Nanobody designs against a nuclear transport factor 2 family protein

The target is a nuclear transport factor 2 family protein from Clostridia.

Target sequence: MKIQEVLLNYIKGTYESHIPLLRSCFHESAKMTGYLGDTLVDGTPEPFFEDMASGPSMALGKEPYEAEIQFIHITGRTASAAVHETGFRGNTCLTDYFQLLKLEDGSWKIVSKTFTTTEQ

Starting nanobody, numbered sequentially along the chain: QVQLQESGGGLVQPGGSLRLSCAASGDISGFSVVGWYRQAPGHQRELVAVKSSDDWAKYTESVKGRFTISRDNARKMVYLQMNSLKPEDTAVYYCNAEVIELTGNRLRLKYYWGQGTQVTVSS

All structures and effects on binding described here are computed, not measured.

1. The starting nanobody, which serves as the initial reference, receives Ser52→Ala, Ile100→Ala and Asn105→Asp. The model predicts severely impaired binding. In the reference, CDR2 residue Ser52 only grazes the target, whereas in CDR3, Ile100 lies against target Leu8, Ile11, Lys12 and Tyr15, and Asn105 hydrogen-bonds to target Glu68 and Ile69. The mutant cannot be placed reliably. Lost nonpolar surface and a new negative charge beside Glu68 are both plausible causes, but their effects cannot be separated.

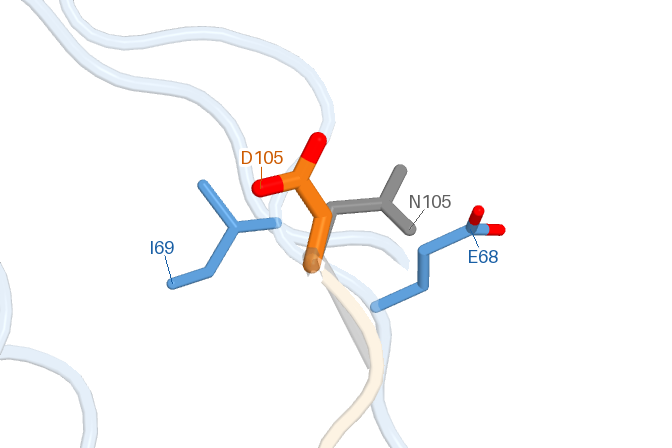
Asn105→Asp beside target Glu68 and Ile69, with the old side chain in gray, the new one in orange and target residues in blue. These views use one predicted model apiece and draw its polar contacts as dashes; the text goes by what most predictions agree on, which may be fewer bonds.

2. Following Leu107→Glu in CDR3, the target is predicted to be bound far worse than by the reference. The leucine rests on target Leu8, Ile11 and Ala67 and shares a backbone hydrogen bond with Ala67. No dependable arrangement emerges for the mutant, probably because a carboxylate would have to shed its water to sit among these nonpolar side chains.

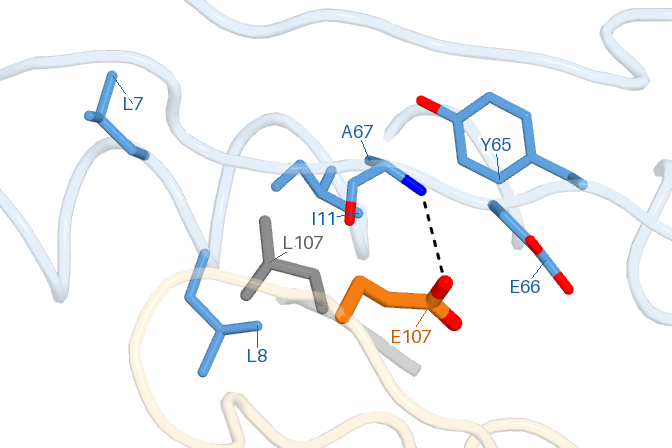
Leu107→Glu among target Leu7, Leu8, Ile11 and Ala67.

3. One would expect the design combining Gly30→Trp and Phe31→Ile in CDR1 with Arg106→Tyr in CDR3 to bind more weakly than the reference. Trp30 touches target Leu8, but the backbone hydrogen bond from Gly30 to target Lys12 is gone, and position 31 remains peripheral. Tyr106 still meets target Glu68 without arginine's salt bridge. Binder Asn105 also loses Glu68, and binder Ile100 loses target Ile11. The missing polar interactions may outweigh the new aromatic contact, though no single mutation can be blamed.

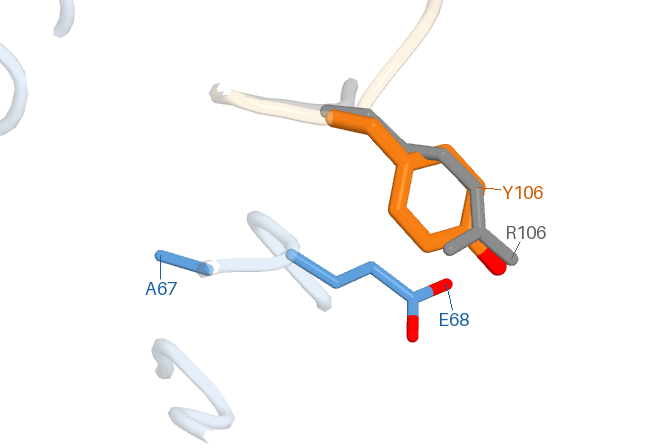
Arg106→Tyr next to target Ala67 and Glu68.

4. Our calculations indicate that Val33→Ile in CDR1 disfavors complex formation. Both side chains sit against target Ala59, and no contact is gained or lost elsewhere. The contacts do not explain why the slightly larger residue fares worse.

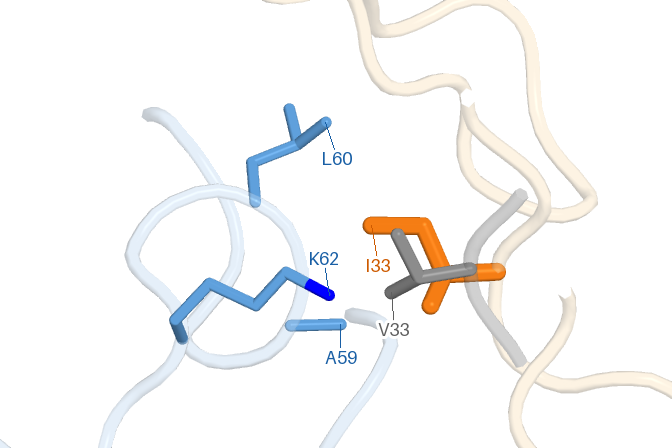
Val33→Ile near target Ala59, Leu60 and Lys62.

5. Following Asp54→Glu in CDR2, the modelled complex is less stable. Aspartate only skims target Glu16, Ser17 and His18, while the longer glutamate settles against Ser17 and His18 and hydrogen-bonds to the latter. Meanwhile, binder Glu98 shifts its packing from target Tyr15 to Lys62. That shift may offset the local gain, but the cause is uncertain.

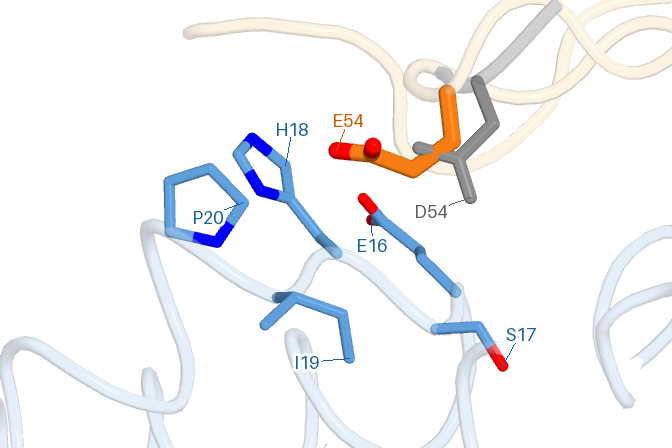
Asp54→Glu beside the target segment from Glu16 to Pro20.

6. For Leu107→Ala in CDR3, the model predicts impaired binding. Alanine keeps the backbone hydrogen bond to target Ala67 and still touches Ile11 and Ala67, but it no longer reaches Leu8. Binder Gly30 also loses its bond to target Lys12. The penalty is milder than with glutamate, which suggests that underfilling this nonpolar site costs less than placing a charge in it.

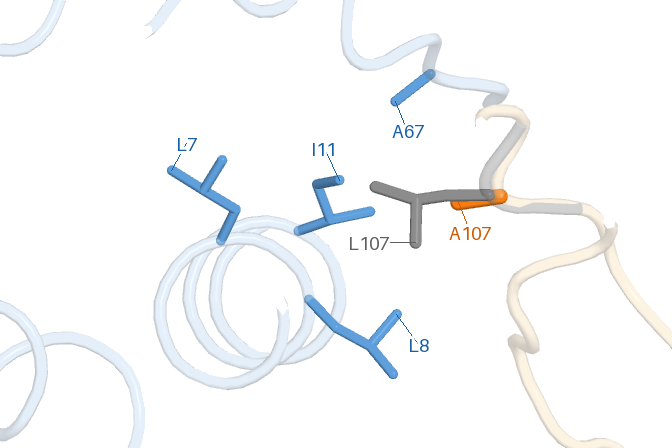
Leu107→Ala facing target Leu7, Leu8, Ile11 and Ala67.

7. Following Glu98→Leu in CDR3, the target is predicted to be bound much worse than by the reference, which is still the starting nanobody. Glu98 both leans against target Tyr15 and hydrogen-bonds to it. A leucine side chain cannot form that bond, and the mutant has no reliably defined position on the target. In this particular sequence, the polar contact may help to seat the loop.

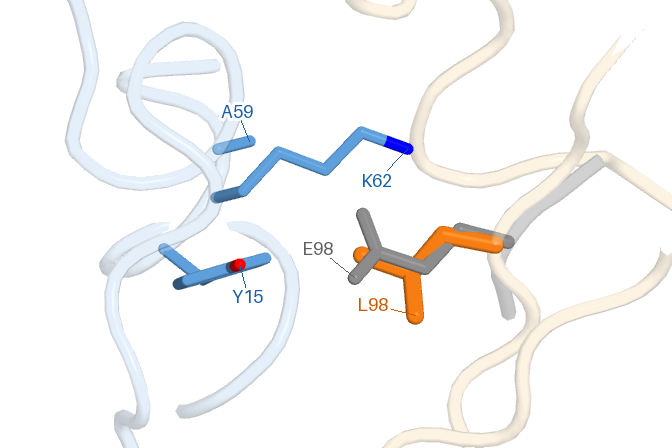
Glu98→Leu near target Tyr15, Ala59 and Lys62.

8. One would expect the Leu109→Gly design to bind more tightly than the reference. This CDR3 leucine touches target Tyr15, whereas glycine makes no lasting contact. Neighboring binder Arg108 now meets target Glu66, but binder Tyr37, Ile100 and Arg106 lose interactions with target Lys62, Ile11 and Glu68, respectively. These changes do not readily explain the gain; glycine's backbone freedom may let the loop settle with less strain. This design becomes the reference.

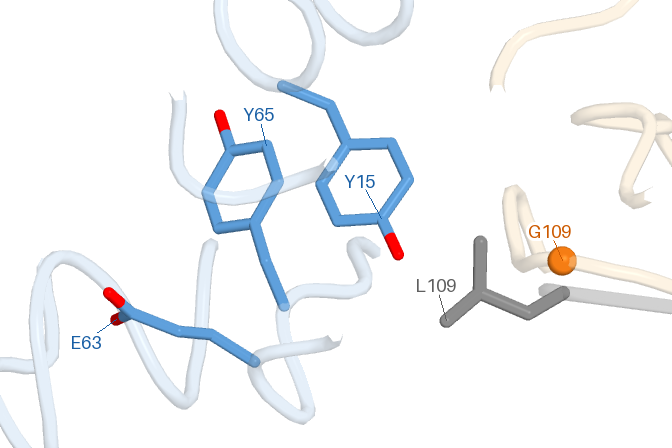
Leu109→Gly near target Tyr15, Glu63 and Tyr65.

9. Our calculations indicate that Tyr111→Asp in CDR3 favors complex formation. Tyrosine merely brushes target Lys62, whereas aspartate forms a salt bridge with this loop residue. Binder Val33 also gains contact with Lys62 and binder Leu107 with target Leu7, while binder Trp56 loses target Pro56. Giving the lysine a partner of opposite charge is the likely benefit. The mutation joins Gly109 in the new reference.

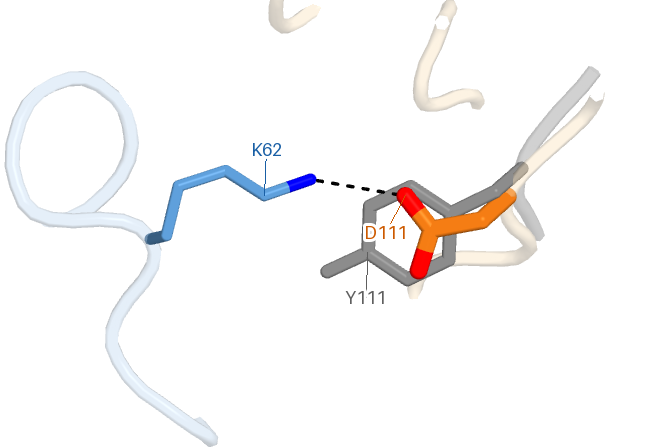
Tyr111→Asp opposite target Lys62.

10. Following Phe31→Ile in CDR1, the complex is computed to be about equally stable. Phenylalanine has no persistent target contact, and isoleucine only grazes target Lys12 and Glu16. Binder Ser32 gains a hydrogen bond to Lys12 and binder Val50 meets target Leu60, while binder Val33 loses target Lys62. Position 31 appears to contribute little directly, and the reference is unchanged.

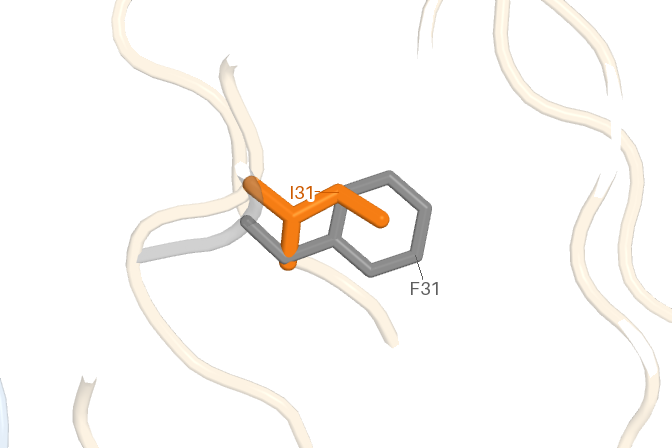
Phe31→Ile, with no target residue near enough to be drawn.

11. For Ser32→Val in CDR1, the model predicts impaired binding. Serine fits against Tyr15 and Glu16 on a target helix and hydrogen-bonds to Glu16. Valine touches both, as well as target Lys12, but has no hydroxyl to make that bond. Binder Gly30 also loses its backbone bond to Lys12. Extra nonpolar contact seems a poor exchange for hydrogen bonding at this charged site.

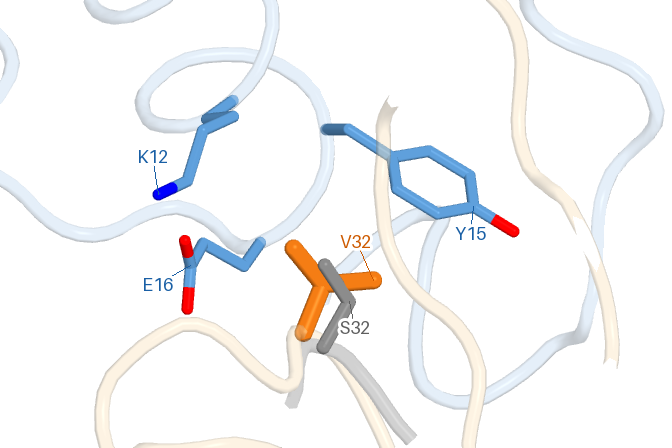
Ser32→Val against target Lys12, Tyr15 and Glu16.

12. Following Asn105→Lys in CDR3, the target is predicted to be bound about as well as by the reference. Lysine gives up asparagine's side-chain hydrogen bonds to target Glu68 and the Ile69 backbone, and it forms no salt bridge with Glu68. It does retain the packing and the backbone-to-backbone bond with Ile69. Main-chain pairing with this target strand may therefore matter more than the side-chain bonds. The mutation is not retained.

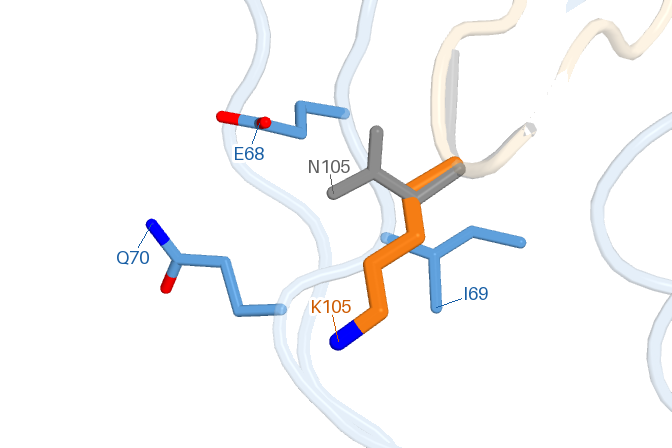
Asn105→Lys along target Glu68, Ile69 and Gln70.

13. One would expect the Ser32→His design to bind far more weakly than the reference. Histidine loses serine's contact with target Tyr15 and its hydrogen bond to Glu16, which it now scarcely reaches. The bond from binder Gly30 to target Lys12 disappears again, and new binder contacts with target Leu60 and Lys62 do not compensate. The ring is probably too bulky for CDR1 to lie close to the helix.

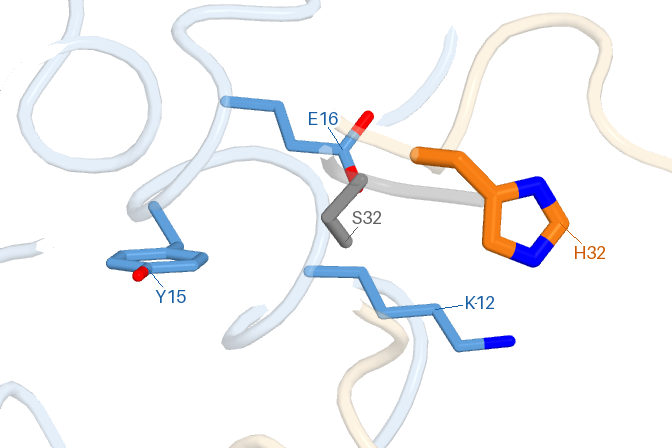
Ser32→His near target Lys12, Tyr15 and Glu16.

14. Our calculations indicate that Ser32→Thr, Val50→Thr and Asp111→Ala together strongly disfavor complex formation. Thr32 preserves serine's contacts and adds a hydrogen bond to target Lys12. In CDR2, Thr50 replaces a marginal contact with a bond to the target Leu60 backbone and packing against Lys62. Ala111, however, loses the salt bridge to Lys62. That loss is a reasonable suspect given design 9, but neither threonine is tested alone, and either could contribute.

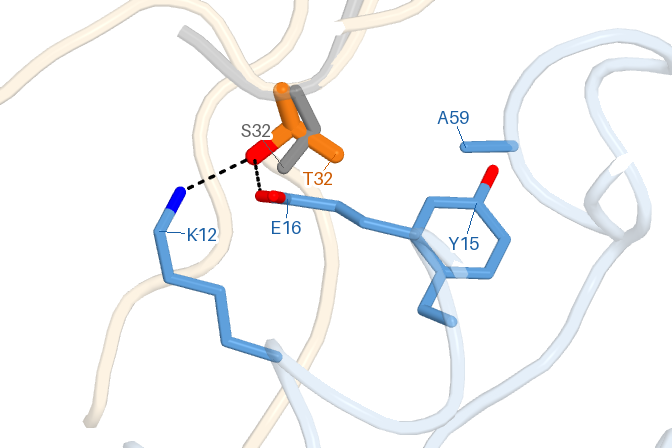
Ser32→Thr among target Lys12, Tyr15, Glu16 and Ala59.

15. Following Phe31→Ile in CDR1 with Ser53→Val and Trp56→Lys in CDR2, the modelled complex is more stable. Val53 rests against target Glu16 where serine made a hydrogen bond, Lys56 keeps tryptophan's contact with target Leu60, and Ile31 stays peripheral. Binder Ser32 gains a hydrogen bond to target Lys12 and binder Ile100 regains target Leu8, while binder Arg108 loses a salt bridge to target Glu66. Since Phe31→Ile alone is about neutral, the CDR2 changes probably matter, although their shares are unknown. All three mutations enter the reference.

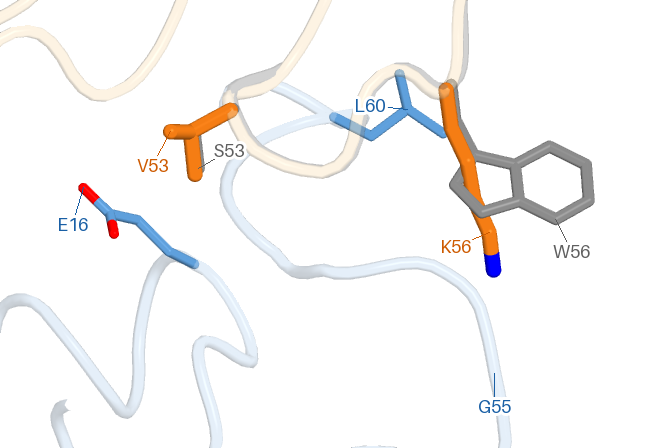
Trp56→Lys and Ser53→Val with target Glu16, Gly55 and Leu60.

16. For Ser32→Glu, the model predicts greatly impaired binding. Glutamate forms a salt bridge with target Lys12, but it also brings a negative charge close to Glu16 and gives up serine's bond to that residue and its contact with Tyr15. Binder Gly30, Lys56 and Leu107 lose target Lys12, Leu60 and Leu7, respectively. Repulsion and added bulk probably outweigh the new ion pair.

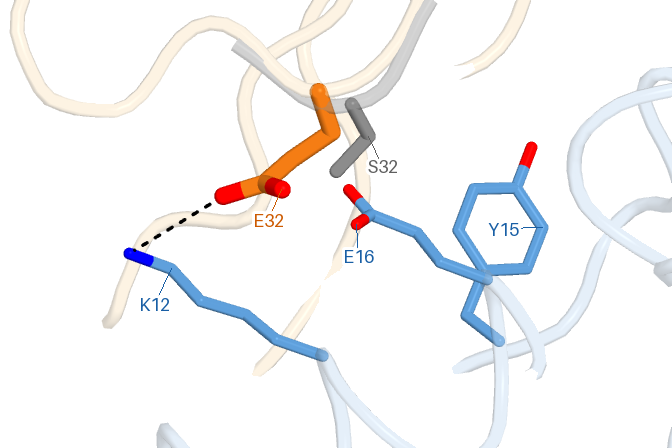
Ser32→Glu beside target Lys12, Tyr15 and Glu16.

17. Following Glu98→Leu, now made in the current reference, the target is predicted to be bound about equally well. Leucine loses the hydrogen bond to target Tyr15 and the salt bridge to Lys62, yet lies against both residues. Binder Tyr37 regains its bond to Lys62, and binder Arg108 its salt bridge to target Glu66. The contrast with design 7 suggests that the intervening mutations make Glu98 dispensable, perhaps because Asp111 also pairs with Lys62. The reference keeps Glu98.

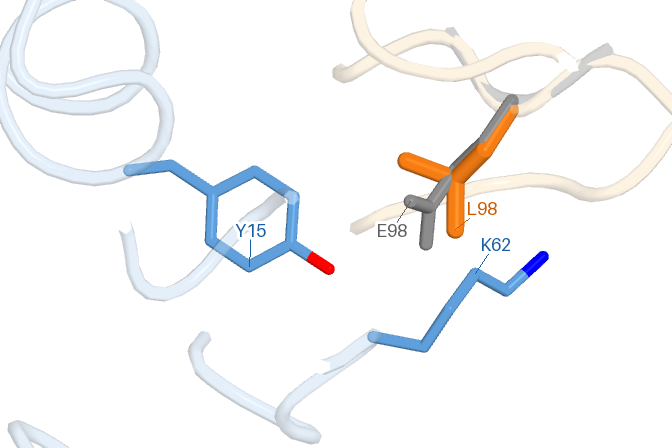
Glu98→Leu with target Tyr15 and Lys62.

18. One would expect the Leu107→Val design to bind about as tightly as the reference. Valine no longer packs against target Leu7, Ala67 or Ile69, but it keeps Leu8, Ile11 and the backbone bond to Ala67. Binder Ile100 loses Leu8, while binder Arg108 gains a salt bridge to target Glu66. Unlike alanine in the starting sequence, valine still spans Leu8 and Ile11, which may be enough. The reference keeps Leu107.

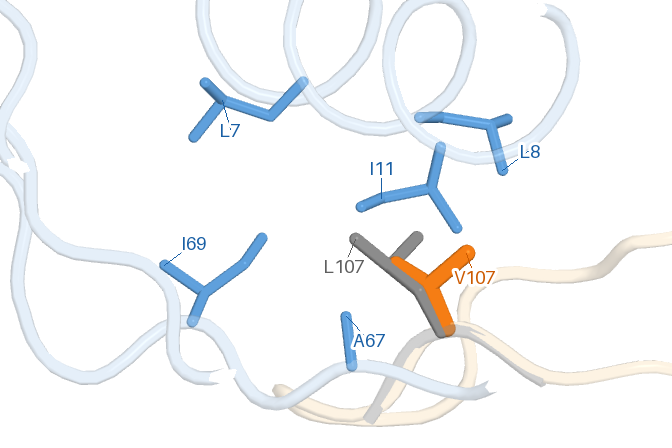
Leu107→Val among target Leu7, Leu8, Ile11, Ala67 and Ile69.

The best design overall is design 15, which carries Phe31→Ile, Ser53→Val, Trp56→Lys, Leu109→Gly and Tyr111→Asp. It is predicted to bind far better than the starting nanobody, and its interface is modelled with confidence.

Final sequence: QVQLQESGGGLVQPGGSLRLSCAASGDISGISVVGWYRQAPGHQRELVAVKSVDDKAKYTESVKGRFTISRDNARKMVYLQMNSLKPEDTAVYYCNAEVIELTGNRLRGKDYWGQGTQVTVSS

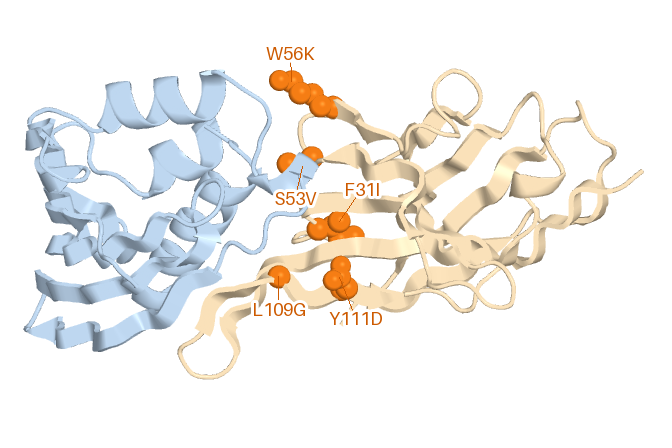
The whole final complex, with the target in pale blue, the binder in pale orange and side chains that differ from the start as orange spheres.

The predictions favor a binder that covers the target's nonpolar patch around Leu8 and Ile11 while pairing its CDR3 backbone with target Ala67 and Ile69. Binder position 107 does best with a branched nonpolar side chain, leucine or valine, and poorly with alanine or especially glutamate. Binder Ile100 covers the adjoining helix surface, although its contribution is never isolated. Position 105 accepts asparagine or lysine, both of which preserve the backbone pairing.

Around that patch, the predictions favor serine at binder position 32, small enough to approach target Lys12 and Glu16 and able to hydrogen-bond to both. Valine, histidine and glutamate are best avoided there, as are the longer Ile33 and Glu54 nearby. Aspartate at binder position 111 suits target Lys62, glycine is preferred to leucine at 109, and Val53 and Lys56 are favored in combination with Ile31. Binder Glu98 is the safer choice opposite target Tyr15, since leucine is tolerated there only in the improved sequence.